# Minibinder design against an ArnR1-like winged helix-turn-helix protein

The binder covered a surface formed by two target helices, a pair of strands and the loops around them, where hydrophobic side chains lay among many charged ones. The target was an ArnR1-like winged helix-turn-helix domain-containing protein from Candidatus Moranbacteria, and the sequence used may be just one domain of it.

Target sequence: MSTNRYSRIIAVLADTKRPLSILLLTRRVNERYLKEYAPSLVGGDVKILIAQGFIEIDDKKCFLLTSLGITCSEANGEKDRSNDRFCLV

Starting binder, 93 residues: NIIIILIIIKFIKDMKNLPKDLEKLKKIFAGPAFKEALKKKREEYKKQGKPIPKALGDDPASDKADNEFLKKLEPEYKKYLTEVFLRKIKKAL

This is the structural model for those sequences.
Amino acid sequence: MSTNRYSRIIAVLADTKRPLSILLLTRRVNERYLKEYAPSLVGGDVKILIAQGFIEIDDKKCFLLTSLGITCSEANGEKDRSNDRFCLV
Amino acid sequence: NIIIILIIIKFIKDMKNLPKDLEKLKKIFAGPAFKEALKKKREEYKKQGKPIPKALGDDPASDKADNEFLKKLEPEYKKYLTEVFLRKIKKAL
């Protein structure tokens, strides 16, 4: 379950192409995937994704993909029709 | 309209749960993973010879800025819930 949420967060950050606050990120994920995730749940996922090197934080405490995160988003897009697991480090 | 009633009920529930969720979020932002991420961002500025933005420093003024950010999370969270509610109402109409 959490693997799908990681992919959704990464996809939103990839598509938005600008840093997002935790609240705006959560809204965009929920709207795009018809979910009702709490911001604290998404925040916990972002914490994990930062630790794994996929997401970085800017000086306004907004989130954006690292180079590794961008690579992961592109790999996930190519495997979208196959329902492959989240791109792991 | 039952759809609008359900949206209102969800909004009331979310506002009731806000203090608990906000505390979880604050703990995440104050936690070691975010502090380490901010530290890495400071090091990037140092490597580039750029002045470190005040919000990214590691001094008492930076701690104050972090506390100000955390204090502003509550009104921003309320604004977020209100915006989500209004967007759902608009779509249901």
């Amino acid at each position: 379950m959490s693997t799908n949420r990681y992919s959704r967060i990464i996809a939103v950050l990839a598509d938005t192409k600008r840093p997002l606050s935790i609240l705006l990120l959560t809204r965009r994920v929920n709207e795009r995937y018809l979910k009702e995730y709490a911001p604290s749940l998404v925040g916990g996922d972002v914490k994990i994704l930062i630790a794994q090197g996929f997401i970085e934080i800017d000086d306004k405490k907004c989130f954006l993909l690292t180079s590794l995160g961008i690579t992961c988003s592109e790999a996930n897009g190519e495997k979208d029709r196959s329902n492959d697991r989240f791109c792991l480090v | 309209n039952i759809i609008i009633i359900l949206i209102i009920i969800k909004f009331i529930k979310d506002m009731k749960n806000l203090p608990k969720d906000l505390e979880k979020l604050k703990k995440i932002f104050a936690g070691p993973a975010f502090k380490e991420a901010l530290k890495k961002k400071r090091e990037e500025y140092k490597k580039q010879g750029k002045p470190i933005p005040k919000a990214l420093g590691d001094d008492p003024a930076s701690d104050k800025a972090d506390n100000e950010f955390l204090k502003k999370l509550e009104p921003e969270y309320k604004k977020y819930l209100t915006e989500v509610f209004l967007r759902k109402i608009k779509k249901a109409l």

All structures and effects here came from computation, with no experiment behind them. In each round, a script mutated the binder and the variant was compared with the reference, meaning the best design up to that point.

## Helices 1 and 2 against the target's S40 helix

Round 1 changed I to V at position 28 and was predicted to diminish binding. In binder helix 1, isoleucine had rested against target S40 and G43, whereas valine reached only G43. Glycine leaves a helix surface exposed, and the shorter side chain probably covered it less well.

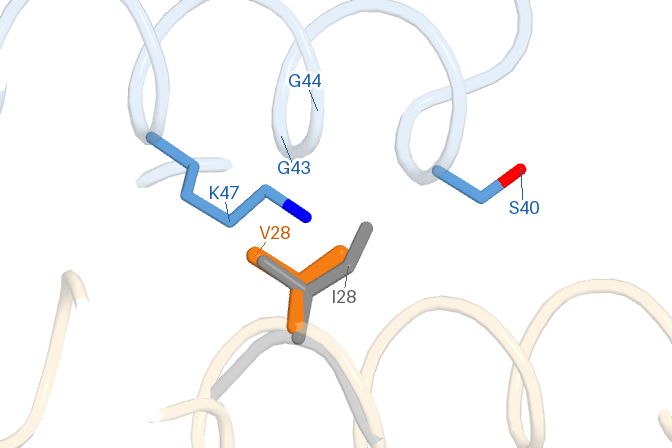
I to V at position 28 near target S40, G43, G44 and K47, with the old side chain gray, the new one orange and target residues blue. The close-ups each come from a single predicted structure, whose polar contacts are dashed; the text follows the consensus of the predictions, so the two can differ.

Round 2 combined A to P at position 33, F to Y at position 34, E to K at position 68 and R to K at position 87, and was predicted to weaken binding. In helix 2, binder P33 still met target K47, but Y34 lost phenylalanine's contacts with target K47 and I50, keeping I57 and F63. In helix 3, position 87 gave up its salt bridge to target E31, while position 68 remained off the interface. Either loss could have contributed.

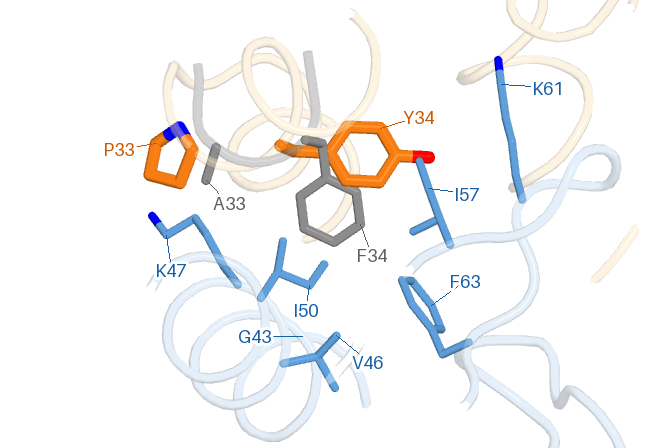
F to Y at position 34 and A to P at position 33, with target K47, I50, I57 and F63.

In round 3, I to A at position 28 was predicted to diminish binding sharply. Alanine made no lasting contact with the target. The progression from isoleucine through valine to alanine suggested that this position needed enough bulk to reach the target helix.

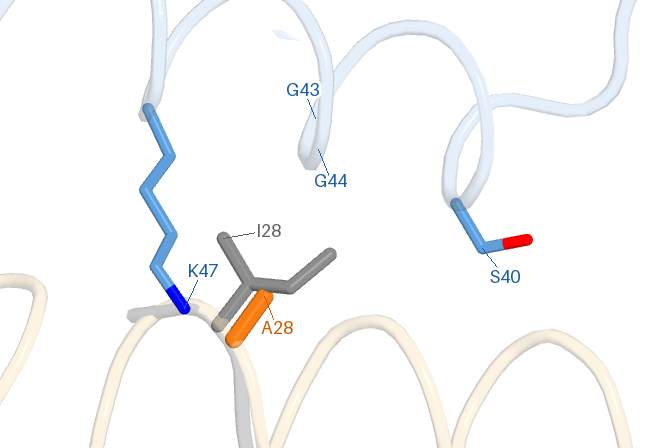
I to A at position 28, facing target S40, G43, G44 and K47.

## The loop and helix 3 beside target D59 and K61

Round 4 replaced L with I at position 56 and was predicted to boost binding, so the variant became the reference. Both side chains lay against target D59 from the binder's loop, leaving the gain unexplained by contacts. Isoleucine branches closer to the backbone and may have steadied the loop.

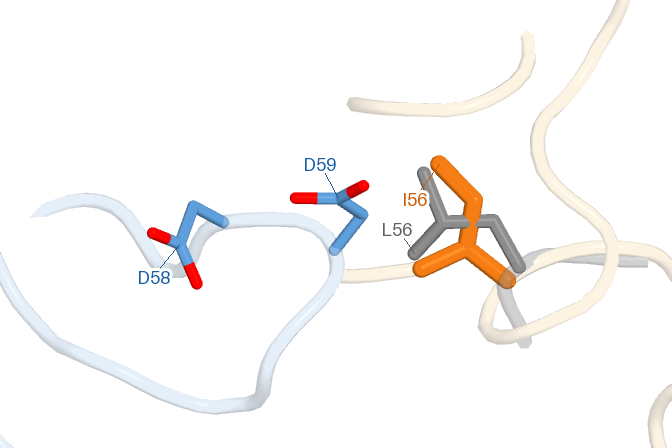
L to I at position 56, beside target D58 and D59.

Round 5 introduced I to L at position 28, D to F at position 66, F to E at position 69 and E to K at position 83. Predicted binding fell steeply, and the complex could not be modelled reliably. In the reference, binder D66 had formed a salt bridge with target K61, and F69 had leaned on the same lysine. Removing both was a plausible cause, though the other mutations could not be excluded.

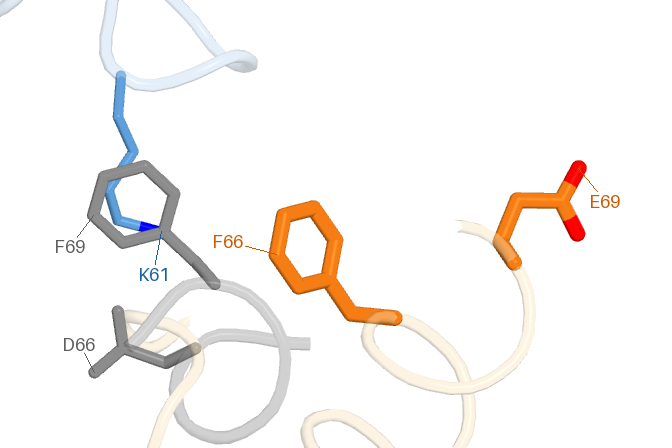
D to F at position 66 and F to E at position 69 near target K61, overlaid on the earlier design's pose.

F to Q at position 69, tested alone in round 6, was predicted to diminish binding. Glutamine only grazed target K61, where the aromatic ring had offered a broad face to the lysine. Binder Y80 also lost target L23 and P39, so the cost may not have been purely local.

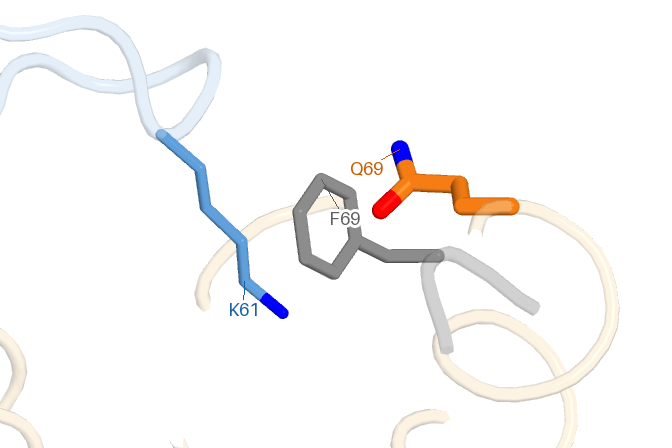
F to Q at position 69, next to target K61.

## Target S40 and the strand edge

Round 7 changed K to E at position 24, and binding was predicted to diminish greatly. The helix 1 lysine had lain against target S40, but glutamate held no contact and the binder shifted. Lost reach or reversed charge might have been responsible, although lysine had shown no salt bridge to the target.

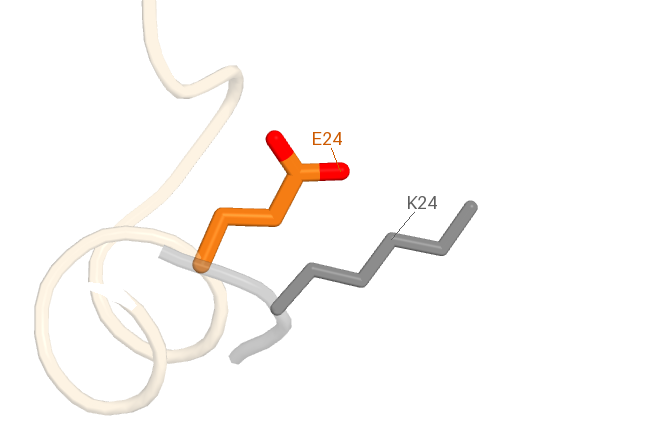
K to E at position 24, with the old binder overlaid on the new pose and no target residue close enough to draw.

Round 8 brought together D to V at position 21, F to Q at position 34, F to E at position 69 and E to D at position 83. These were predicted to diminish binding severely, leaving no dependable placement for the binder. Binder D21 had hydrogen-bonded to target S40, which valine's side chain cannot do, and F34 had covered a largely hydrophobic patch that would probably suit glutamine poorly. The individual effects could not be separated.

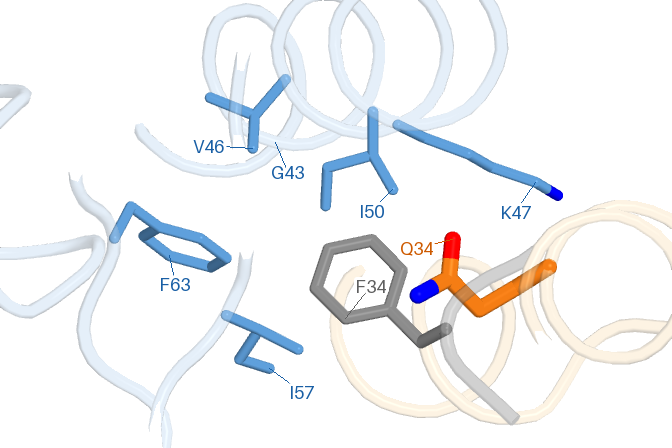
F to Q at position 34, among target V46, K47, I50, I57 and F63.

For round 9, the mutations were K to V at position 24, K to R at position 41, E to W at position 83 and V to T at position 84. A large drop in binding was predicted, with the docking too uncertain to interpret. Binder K24 had touched target S40 and K41 had paired with target E56, while positions 83 and 84 had only skirted target R27. Arginine preserved the charge at position 41, but whether its salt bridge survived was unknown.

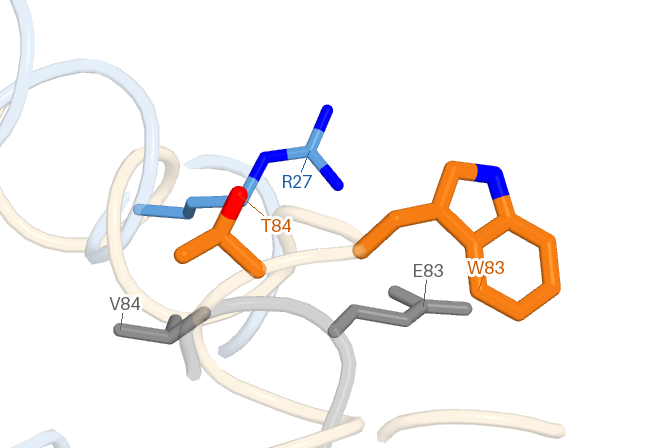
E to W at position 83 and V to T at position 84 near target R27, overlaid on the earlier design's pose.

Round 10 made L to F at position 25, K to Y at position 41, E to W at position 76 and Y to W at position 77, and was predicted to diminish binding strongly. No trustworthy complex emerged. Binder L25 had nestled among target I22, P39 and S40, with Y77 also on P39, so larger rings may have crowded this area. Tyrosine also removed the charge that had paired with target E56.

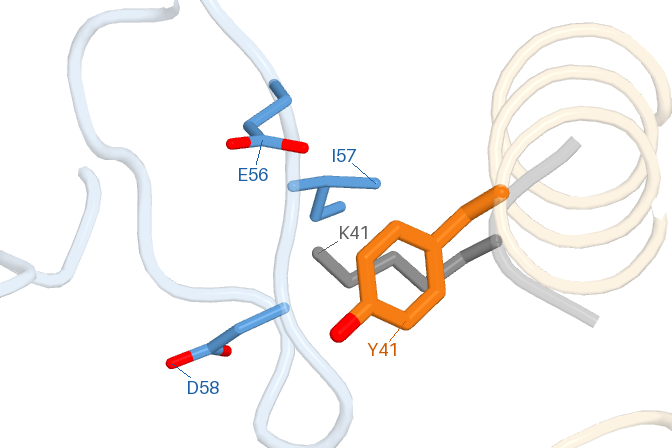
K to Y at position 41 near target E56, I57 and D58, overlaid on the earlier design's pose.

In round 11, L to I at position 25, L to Y at position 38, K to Q at position 41 and A to D at position 55 were predicted to cause a major loss of binding. The binder adopted a different pose in which none of these residues stayed in contact. Binder position 25 left its site by target I22, position 38 left target I57, and the salt bridge from position 41 disappeared. With the whole binder displaced, no single mutation could be blamed.

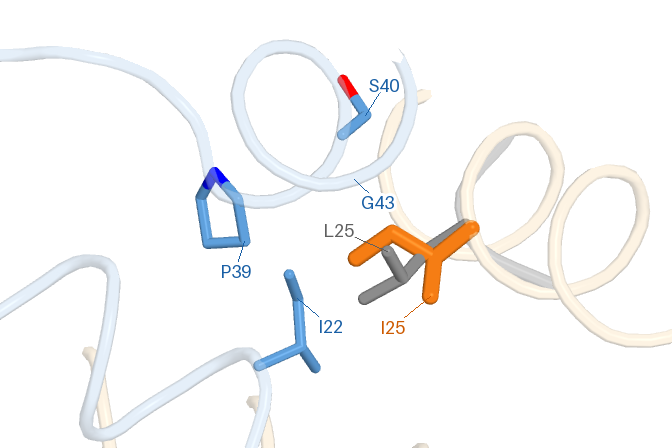
L to I at position 25, with target I22, P39, S40 and G43.

## Target L23, P39 and the neighboring loops

Round 12 combined L to N at position 38, P to T at position 53, I to K at position 56 and Y to W at position 77, and was predicted to diminish binding. Binder T53 gained a hydrogen bond to target D59, and W77 spread from target P39 onto L23 and T26. However, binder N38 only brushed target I57, position 56 moved from target D59 to K61, and Y80 lost target L23 and P39. The new contacts apparently did not repay the losses.

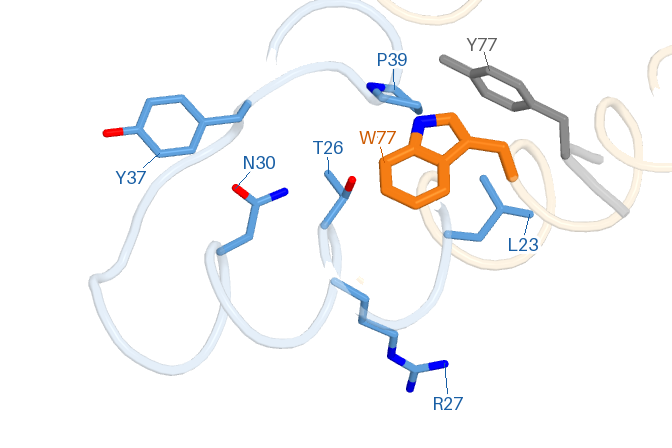
Y to W at position 77, with target L23, T26, R27 and P39.

Round 13 substituted F to G at position 34, F to Y at position 69, E to R at position 76 and Y to T at position 77. Modelled binding diminished drastically, and the binder's position was unresolved. Glycine removed the ring that had met target K47, I50, I57 and F63, and threonine removed the one over target P39. Those losses seemed likelier causes than the modest change at position 69, though none was isolated.

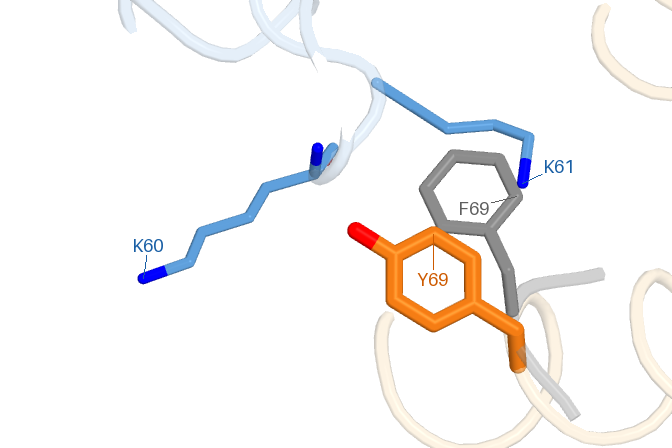
F to Y at position 69 near target K60 and K61, overlaid on the earlier design's pose.

L to E at position 73, in round 14, was predicted to leave binding essentially unchanged and was not kept. Leucine had made no consistent contact from helix 3, whereas glutamate hydrogen-bonded to target S21. That gain may have been offset as binder K41 lost its salt bridge to target E56 and F69 parted from target K61.

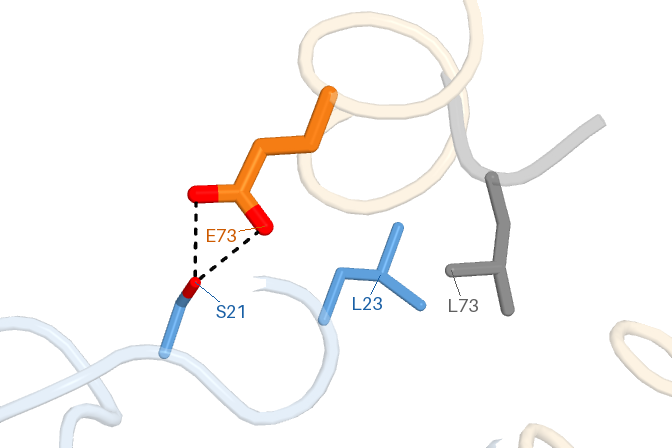
L to E at position 73 near target S21 and L23, with the old binder overlaid on the new pose.

Round 15 tested D to V at position 21 alone, and it was predicted to diminish binding heavily. Aspartate had hydrogen-bonded to both the side chain and the backbone of target S40, while valine merely touched P39. A carboxylate suits the exposed backbone NH groups at the start of a helix, which probably explained the cost. This mutation could also have accounted for much of the loss in round 8.

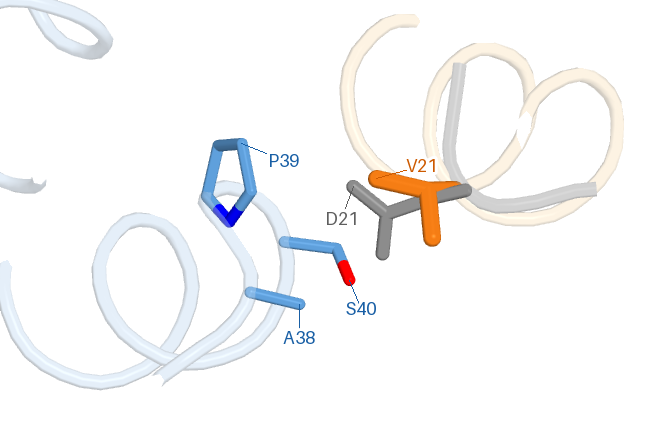
D to V at position 21, beside target A38, P39 and S40.

Round 16 joined F to L at position 29, N to T at position 67, F to Q at position 69 and L to E at position 73. The set was predicted to boost binding and became the reference. Binder L29 sat only lightly against target I22 and F63, Q69 skimmed target S21 and the stretch from K60 to C62, and T67 stayed off the interface. Binder E73 again hydrogen-bonded to target S21, and L22 gained target L23 and P39. Since Q69 alone had been unfavorable and E73 neutral, the gain presumably came from L29, T67 or the combination, perhaps by letting the binder settle differently.

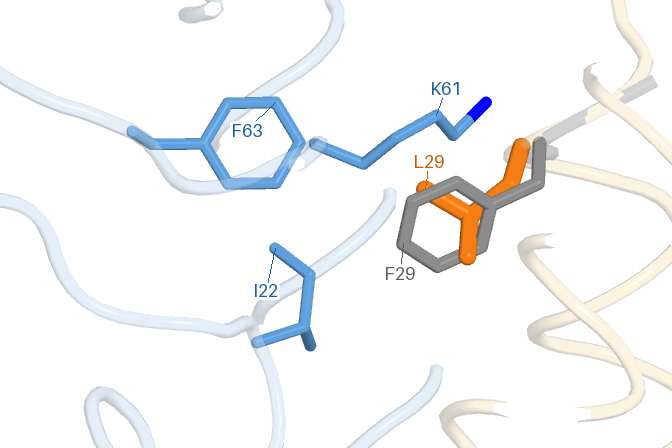
F to L at position 29, with target I22, K61 and F63.

Round 17 applied D to K at position 14, S to D at position 62, D to E at position 66 and Y to W at position 80, and was predicted to diminish binding substantially. Binder K14 turned a like-charge approach to target E36 into a salt bridge, W80 hydrogen-bonded to target E31, and E66 kept the salt bridge to target K61. Against that, position 62 lost its hydrogen bond to K61, binder E76 lost its salt bridge to target R27, and binder L22 left target L23. This mixed exchange did not readily explain so large a drop.

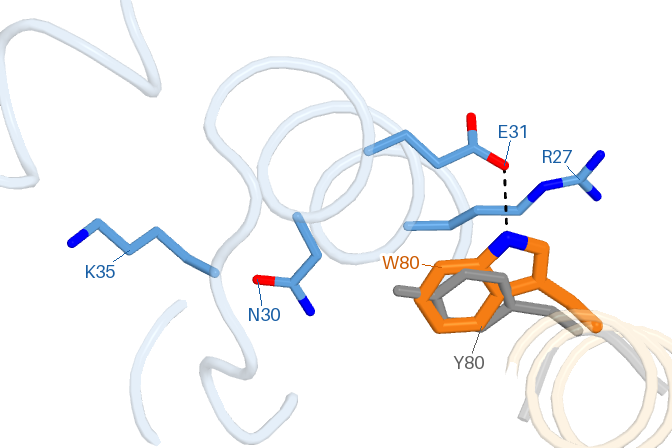
Y to W at position 80, with target R27, N30, E31 and K35.

## The interface as a whole

The best design came from round 16 and carried L29, T67, Q69 and E73, along with I56 from round 4. It was predicted to bind far better than the starting design, with a confidently modelled interface.

Final binder: NIIIILIIIKFIKDMKNLPKDLEKLKKILAGPAFKEALKKKREEYKKQGKPIPKAIGDDPASDKADTEQLKKEEPEYKKYLTEVFLRKIKKAL

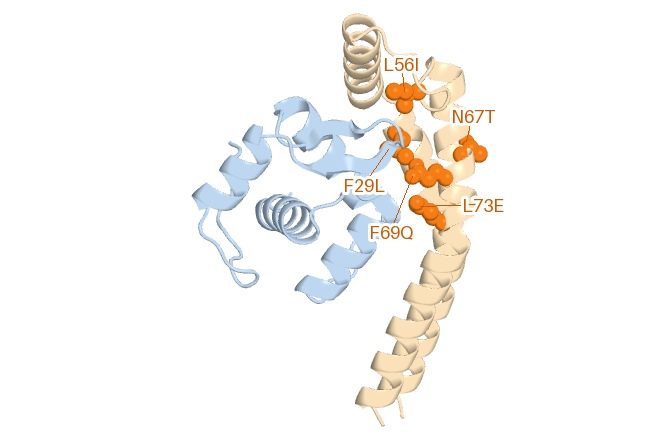
The whole final complex, with the target pale blue, the binder pale orange and side chains that differ from the start as orange spheres.

The predictions most clearly favored preserving helix 1 around target S40, with a hydrogen-bonding aspartate at binder position 21, lysine at 24 and a hydrophobic side chain as large as isoleucine at 28. In the loop, they preferred isoleucine to leucine at position 56, against target D59.

Other preferences rested on combined mutations and the final model. Hydrophobic contact came from binder L25 at target I22 and P39, F34 at V46, I50 and F63, L38 at I57, and Y77 at L23 and P39. Around these, binder K41 paired with target E56, S62 and D66 with K61, E73 with S21, and E76 with R27. Glutamine at position 69 was favored only alongside the other round 16 mutations.

The predictions argued against shrinking position 28, making position 21 hydrophobic or putting an acid at position 24, and more tentatively against replacing F34 or L25. They did not reward new hydrogen bonds or salt bridges that came at the expense of established contacts.